Researcher: The target is the ribosome assembly RNA-binding protein YhbY from Pseudomonadota: MLQITSLQRRELRARAHGLNPVVSIAENGLTEAVLKEIDVCLKAHELIKIRVYGESRDDRIAYYEQICEQLAAAQVQHIGKLLVVYRPAPADAAAVNSEKGQKSRRSAPRKTKRSFQG

The starting nanobody, numbered sequentially along its chain, is: EVQLVESGGGLVQAGGFLRLSCELRGSISSLKLMAWFRQAPGKEREFVAGMTSSGYTREFVKGRFTISRDNAKSTVYLQMSSLKPEDTAIYFCARGDRDGVVKLEKYYDYWGRGTQVTVSS

The predicted pose of the binder on its target:
């Protein structure tokens, strides 16, 4: 599970306020397909809102814990039947592990990222 | 018919080890969603460890209990270490037909009869 500071959480809650849910968890629960959809949405948006159908708060708490553990994401806010989840690009994805004296402002080489395979 | 058969329970001293086994028998041989739950006398059944078919694992007793599987033997294991008297309970294996939330009993379609673990001080 990704750890974030209290300051980060507050800022993320403010950013999330106006978001519409992009993923739903329905009567079938937290299936493999739902987890994959959440992962795709986190890659695309970093900060997302998930709508959970059903009446059980215990279910929503369990979903939230497992989603964030399994996807290495942070819990931002659980309000009503909404779960707010955050996963930035890994801090060390810019992660040229800066070796001493070898630090360069290098992003991934763009011309080698030509992947169209679906 | 689908059955889960637990074994490996018994009496052990505090600080000891046990390895529980749960064999899936019958018409279904794929493990899918698997978990261990436990119930001490007079208490509600509680989640111990769970594992999805995709390999996600969760252990409630962090650092002491580990869930694993052997798909070729259709068997799930619970490796228990540093056992304490409060771990004394009947341990149940459970299987769900599809992945779901490992700690919620409602996702499990089949349950074993349980194996007793008793930890003496």
């Amino acid at each position: 599970m990704l750890q974030i500071t209290s300051l980060q959480r507050r800022e993320l809650r403010a950013r999330a306020h106006g978001l519409n849910p992009v993923v739903s968890i329905a009567e079938n629960g937290l299936t493999e397909a739902v987890l994959k959809e959440i992962d795709v949405c986190l890659k695309a948006h970093e900060l997302i809102k998930i709508r959970v159908y059903g009446e059980s708060r215990d279910d929503r708490i369990a979903y939230y814990e497992q989603i964030c553990e399994q996807l290495a994401a942070a819990q931002v806010q659980h309000i009503g039947k909404l779960l707010v989840v955050y996963r930035p690009a890994p801090a060390d994805a810019a992660a040229v592990n800066s070796e001493k004296g070898q630090k360069s402002r290098r992003s991934a080489p763009r011309k080698t990222k030509r992947s169209f395979q679906g | 018919e689908v059955q889960l058969v637990e074994s490996g329970g018994g009496l052990v001293q505090a600080g000891g080890f046990l390895r529980l086994s749960c064999e899936l028998r019958g018409s279904i041989s794929s493990l899918k969603l698997m978990a261990w739950f436990r119930q001490a006398p007079g208490k509600e059944r509680e989640f111990v460890a769970g594992m999805t078919s995709s390999g996600y694992t969760r252990e409630f007793v962090k650092g002491r209990f580990t869930i694993s599987r052997d798909n070729a033997k259709s068997t799930v294991y619970l490796q228990m270490s540093s056992l304490k008297p409060e771990d004394t309970a009947i341990y149940f294996c459970a299987r769900g037909d599809r992945d779901g939330v490992v700690k919620l009993e409602k996702y499990y379609d089949y349950w074993g009869r349980g194996t007793q673990v008793t930890v003496s001080s």

Modeller: Every structure and outcome here is a prediction, with no binding measurements behind it.

Researcher: The first step puts threonine in place of the binder's Val101, in CDR3, which rests against the target's Leu30, Ala62, Tyr63 and Gln66. What happens?

Modeller: It is predicted to be tolerated, with no real gain, so the starting design stays. Threonine, similar in shape but more polar, keeps only the Ala62 and Tyr63 contacts.

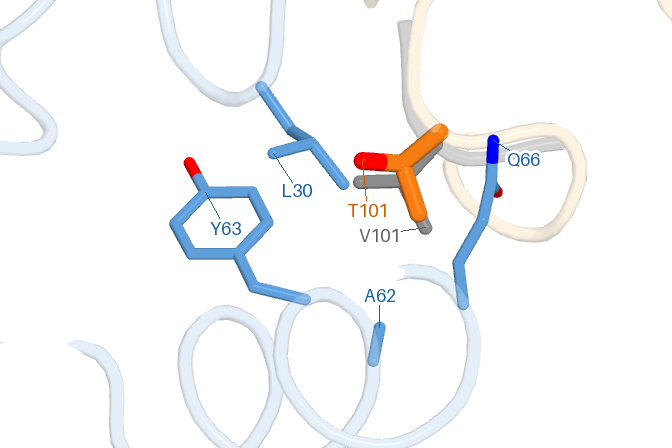
Threonine in place of Val101 near target Leu30, Ala62, Tyr63 and Gln66, with the old side chain gray, the new orange and the target blue. Dashes in these pictures mark polar contacts in a single prediction; the text counts only contacts that most of the models share.

Researcher: What about asparagine in place of the binder's Gly100, whose backbone hydrogen-bonds to target Gln66?

Modeller: The calculation strongly disfavors it and finds no reliable binding mode. In this version of the loop, glycine's flexibility or small size may matter.

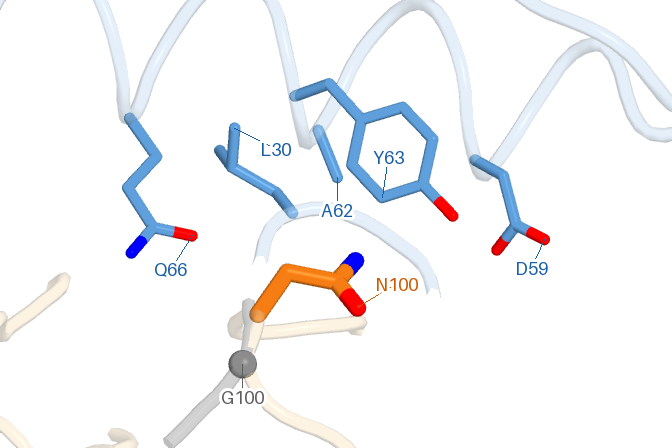
Asparagine in place of Gly100, near target Leu30, Tyr63 and Gln66.

Researcher: And tyrosine in place of Gly100, with serine in place of the binder's Lys103, which touches target Ala62 and forms a salt bridge with Glu65?

Modeller: That is expected to hurt badly, leaving the pose uncertain. Either the bulky ring or the lost positive charge could be responsible.

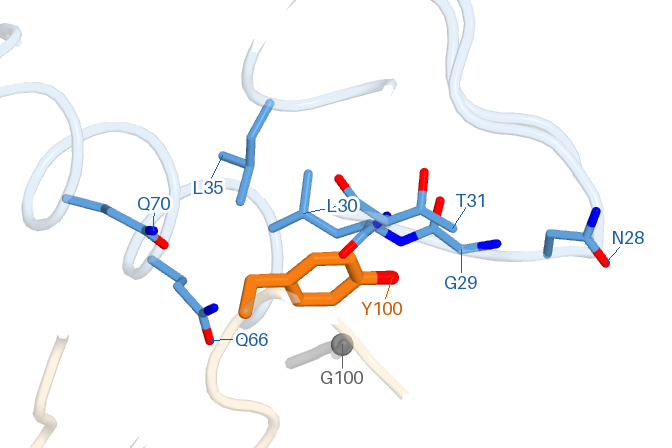
Tyrosine in place of Gly100, overlaid on the earlier pose near target Asn28, Leu30 and Gln66.

Researcher: Suppose threonine in place of Val101 returns, with arginine in place of Lys103, the partner of target Glu65?

Modeller: The pair is predicted to be advantageous and becomes the best design so far. Arg103 keeps the Ala62 contact and bridges both Asp58 and Glu65 on the target. Thr101 touches Ala62 and Tyr63, while binder Tyr107 stops packing against Tyr63. Since threonine alone was neutral, arginine probably supplies the gain, its broad charged tip reaching two acids.

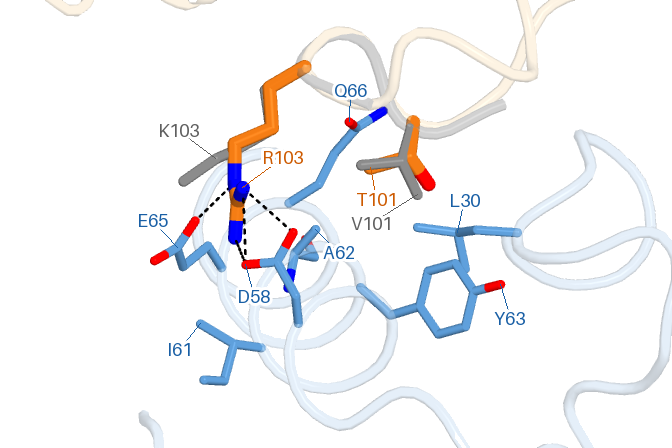
Threonine in place of Val101 and arginine in place of Lys103, near target Asp58, Ala62, Tyr63 and Glu65.

Researcher: On that design, what about asparagine in place of Gly100, the backbone partner of target Gln66, plus leucine in place of binder Lys106, which pairs with target Asp59?

Modeller: It is predicted to bind much worse, with no dependable pose. Leucine cannot form the salt bridge, but its effect is inseparable from asparagine's.

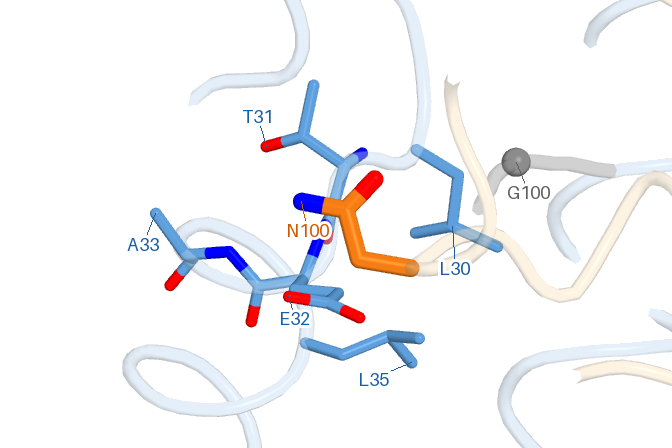
Asparagine in place of Gly100, overlaid on the earlier pose near target Leu30, Thr31 and Glu32.

Researcher: The binder's Tyr56, in CDR2, lies against target Gln66, Glu69 and Gln70 and hydrogen-bonds to Glu69. How does histidine in its place fare, with valine in place of Gly100?

Modeller: The combination is predicted to be very damaging, and its placement is unreliable. Histidine may have too little reach, or branched valine may strain the loop.

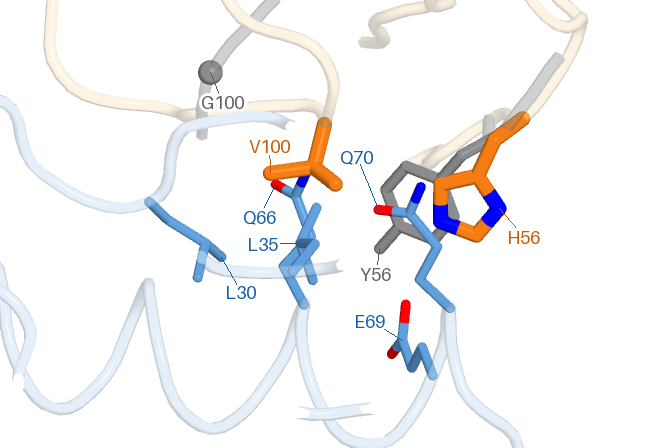
Histidine in place of Tyr56 and valine in place of Gly100, overlaid on the earlier pose near target Leu30, Gln66 and Glu69.

Researcher: Next comes lysine in place of Gly100, with glutamine in place of binder Arg98, which only grazes target Asn28.

Modeller: The calculation favors this, making it the best design so far. Lys100 keeps the backbone bond to Gln66 and adds a hydrogen bond to the backbone of target Asn28. Gln98 makes no lasting contact. The added bond may help, though neither substitution is tested alone. Evidently position 100 need not be glycine.

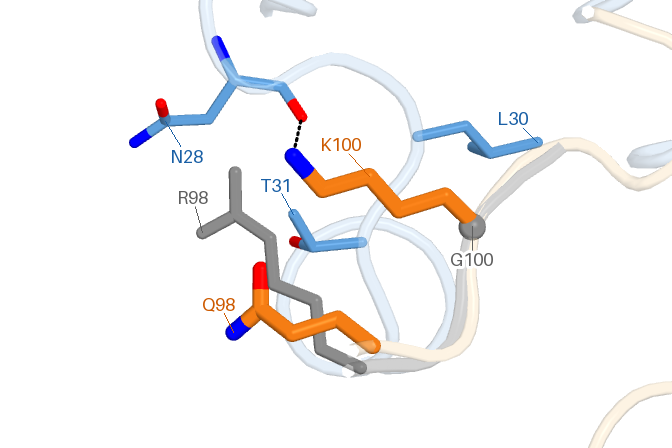
Lysine in place of Gly100 and glutamine in place of Arg98, near target Asn28, Leu30 and Thr31.

Researcher: The binder's Val102 hydrogen-bonds to target Gln66 through its backbone. What does glutamine in its place do?

Modeller: It is expected to hurt severely, and no convincing pose emerges. A backbone contact doesn't explain this; perhaps valine supports the loop's shape.

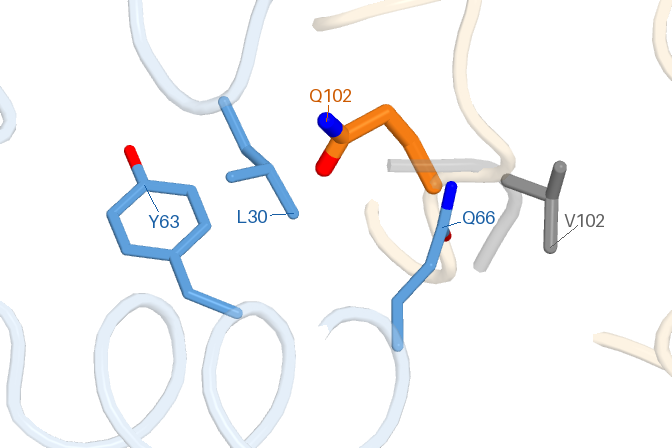
Glutamine in place of Val102, overlaid on the earlier pose near target Leu30, Tyr63 and Gln66.

Researcher: Binder Leu104 sits against target Asp59 and Ala62, and binder Tyr107 hydrogen-bonds to target Tyr63. What about serine in place of Leu104 and glycine in place of Tyr107?

Modeller: That variant is predicted to bind far worse. Ser104 just brushes Asp59, Gly107 has no stable contact, and Arg103 loses its bridge to target Asp58. Shrinking both side chains probably leaves this helix poorly covered.

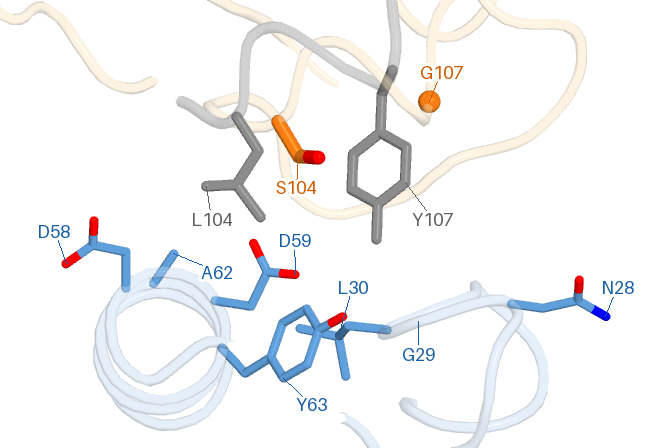
Serine in place of Leu104 and glycine in place of Tyr107, near target Asp59, Ala62 and Tyr63.

Researcher: And just valine in place of Leu104, against the same Asp59 and Ala62?

Modeller: This too is strongly disfavored by the calculation. Valine hardly reaches either residue, and the bridge from Arg103 to target Asp58 disappears, although Thr101 gains contact with target Gln66. Hydrophobicity alone seems insufficient without leucine's length.

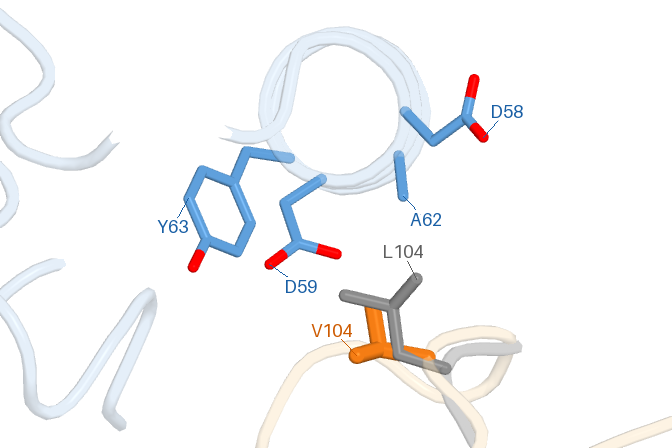
Valine in place of Leu104, near target Asp58, Asp59, Ala62 and Tyr63.

Researcher: Binder Arg58, in CDR2, forms salt bridges with target Glu65 and Glu69, while binder Asp99 touches the similarly charged target Glu32. What about isoleucine in place of Arg58 and glutamate in place of Asp99?

Modeller: Heavy damage is predicted, with no trustworthy pose. Isoleucine cannot pair with the acids, and glutamate retains the negative charge near Glu32; either could contribute.

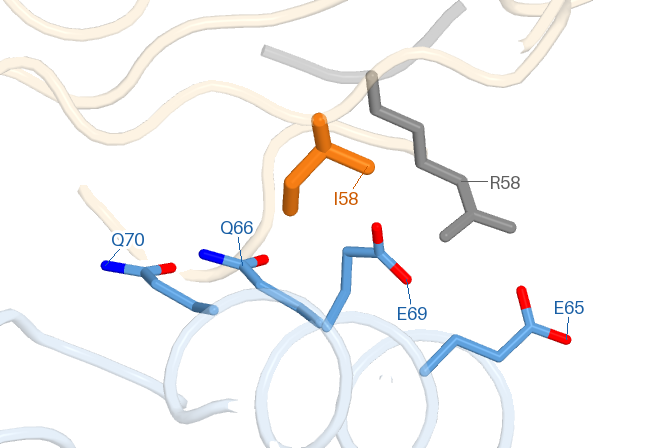
Isoleucine in place of Arg58, near target Glu65, Gln66 and Glu69.

Researcher: Now take asparagine in place of Lys100, which bonds to target Asn28 and Gln66, and tryptophan in place of Thr101, which touches target Ala62 and Tyr63.

Modeller: Together they are expected to hurt greatly, and the binder has no clear placement. Tryptophan may be too large for a site that accepts valine and threonine.

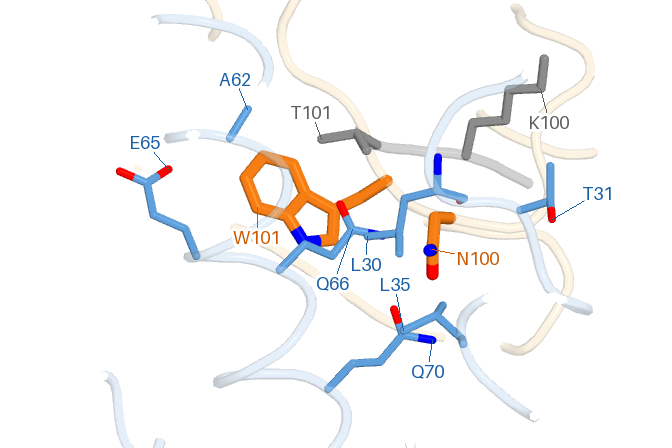
Asparagine in place of Lys100 and tryptophan in place of Thr101, overlaid on the earlier pose near target Leu30, Ala62 and Gln66.

Researcher: What about histidine in place of Arg58, the partner of target Glu65 and Glu69, with arginine in place of Leu104, beside target Asp59 and Ala62?

Modeller: The result is predicted to bind much worse. His58 touches Glu65 and hydrogen-bonds to Glu69, but both salt bridges go. Arg104 bridges to Asp59 and touches target Asp58 and Ala62, while Arg103 loses Asp58. The new charge pair apparently cannot offset the losses.

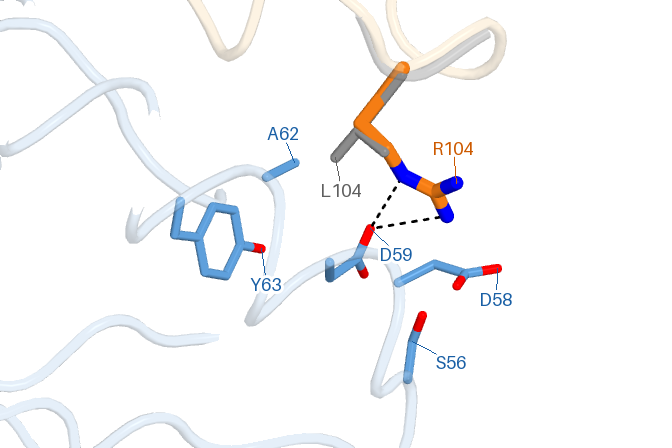
Arginine in place of Leu104, near target Asp58, Asp59 and Ala62.

Researcher: And phenylalanine in place of Tyr56, which hydrogen-bonds to target Glu69, with tyrosine in place of Leu104, over Asp59 and Ala62?

Modeller: The calculation heavily disfavors them and settles on no pose. Phenylalanine lacks the hydroxyl for that bond, and a ring may fit poorly at 104, but the effects cannot be separated.

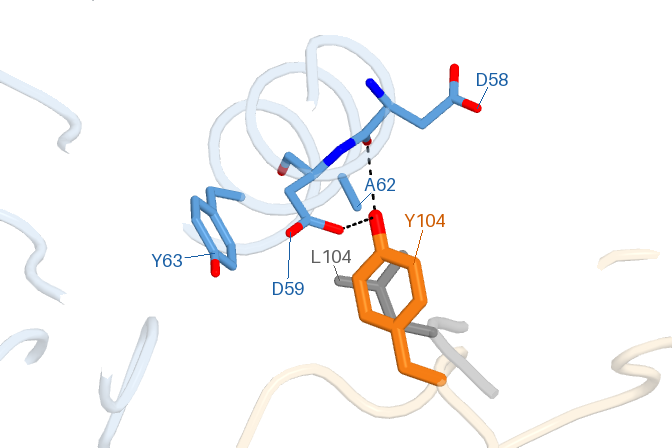
Tyrosine in place of Leu104, near target Asp59, Ala62 and Tyr63.

Researcher: How about asparagine in place of that same Tyr56, with glutamine in place of Arg103, which bridges target Asp58 and Glu65 and touches Ala62?

Modeller: This is predicted to be highly damaging, with the pose in doubt. Losing the ring, the charge or both probably loosens the hold on the helix.

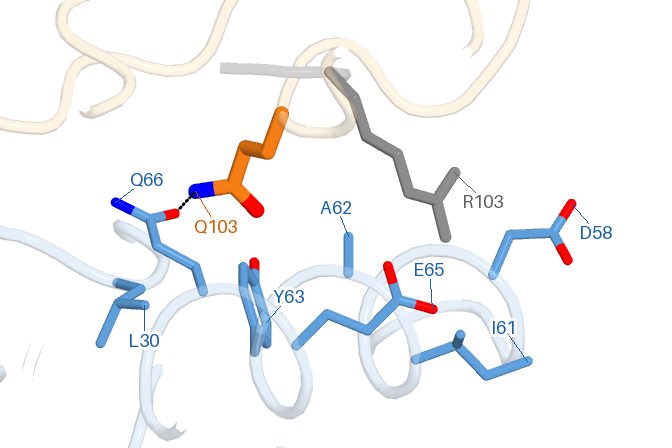
Glutamine in place of Arg103, near target Asp58, Ala62 and Glu65.

Researcher: What if glutamine in place of Arg103 comes with glycine in place of Leu104, the neighbor covering target Asp59 and Ala62?

Modeller: That is expected to hurt a great deal. Gln103 still touches Ala62 but forms neither salt bridge, and Gly104 has no persistent contact. Both losses plausibly matter.

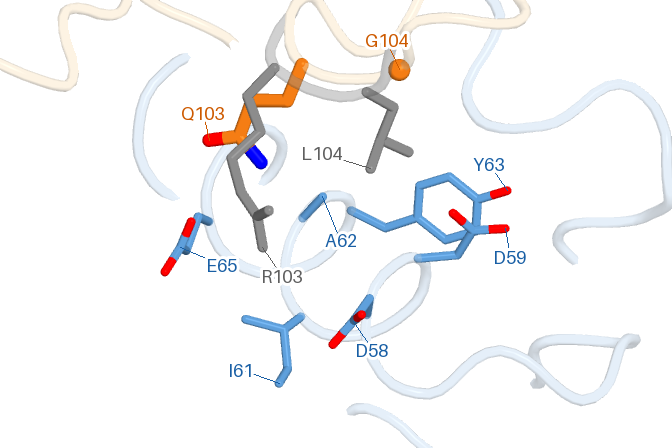
Glutamine in place of Arg103 and glycine in place of Leu104, near target Asp58, Asp59, Ala62 and Glu65.

Researcher: And asparagine alone in place of Lys100, which bonds to target Gln66 and the backbone of Asn28?

Modeller: It is predicted to be advantageous and is carried forward. Asn100 keeps both bonds, adds one to the backbone of target Leu30 and packs against that residue. Binder Leu104 gains contact with target Tyr63, and binder Tyr107 with target Asn28 and Gly29. The short amide seems to suit this target loop, so tryptophan is the likely culprit in the earlier pairing. Yet asparagine alone is disfavored in the starting design, so its value apparently depends on the substitutions at 98, 101 or 103.

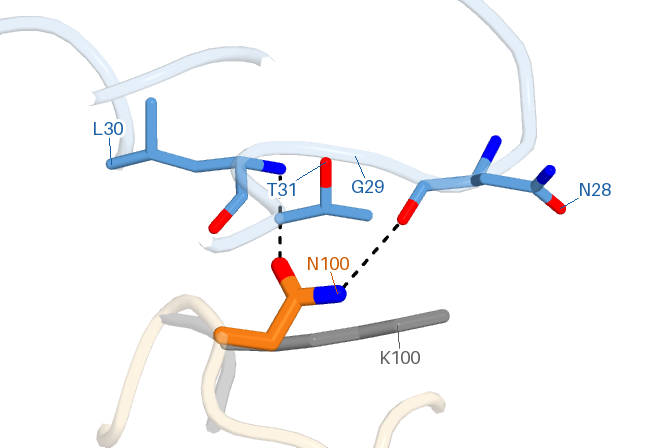
Asparagine in place of Lys100, near target Asn28, Gly29, Leu30 and Thr31.

Researcher: Which design is best overall?

Modeller: That one, carrying Gln98, Asn100, Thr101 and Arg103. It is predicted to bind far better than the start, with a confidently modelled interface: EVQLVESGGGLVQAGGFLRLSCELRGSISSLKLMAWFRQAPGKEREFVAGMTSSGYTREFVKGRFTISRDNAKSTVYLQMSSLKPEDTAIYFCARGDQDNTVRLEKYYDYWGRGTQVTVSS

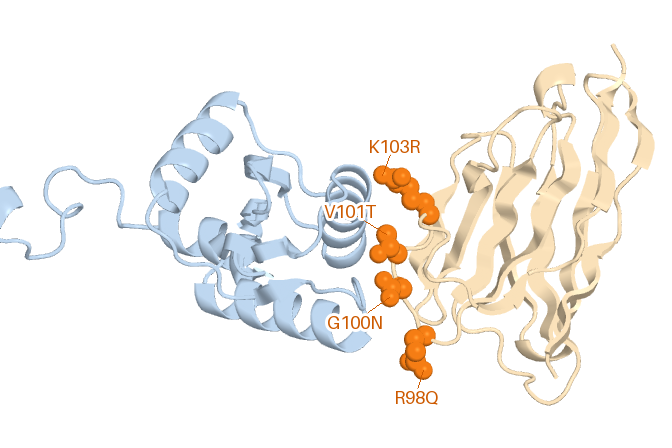
The final complex, with the target pale blue, the binder pale orange and the changed side chains as orange spheres.

Researcher: What does this target want from a binder?

Modeller: The predictions favor positive charges facing its acidic helix: binder Arg103 against Asp58 and Glu65, Arg58 against Glu65 and Glu69, and Lys106 against Asp59. They also favor leucine at 104, a compact side chain at 101, valine at 102 and, with the other retained substitutions, asparagine at 100 to bond with the target's loop backbone. Binder Tyr56 and Tyr107 provide packing and hydrogen bonds, though they, Arg58 and Lys106 are changed only in pairs, so their individual importance is uncertain. The calculations argue against shortening Leu104, putting glutamine at 102 or a bulky ring at 101, and, more tentatively, giving up the salt bridges.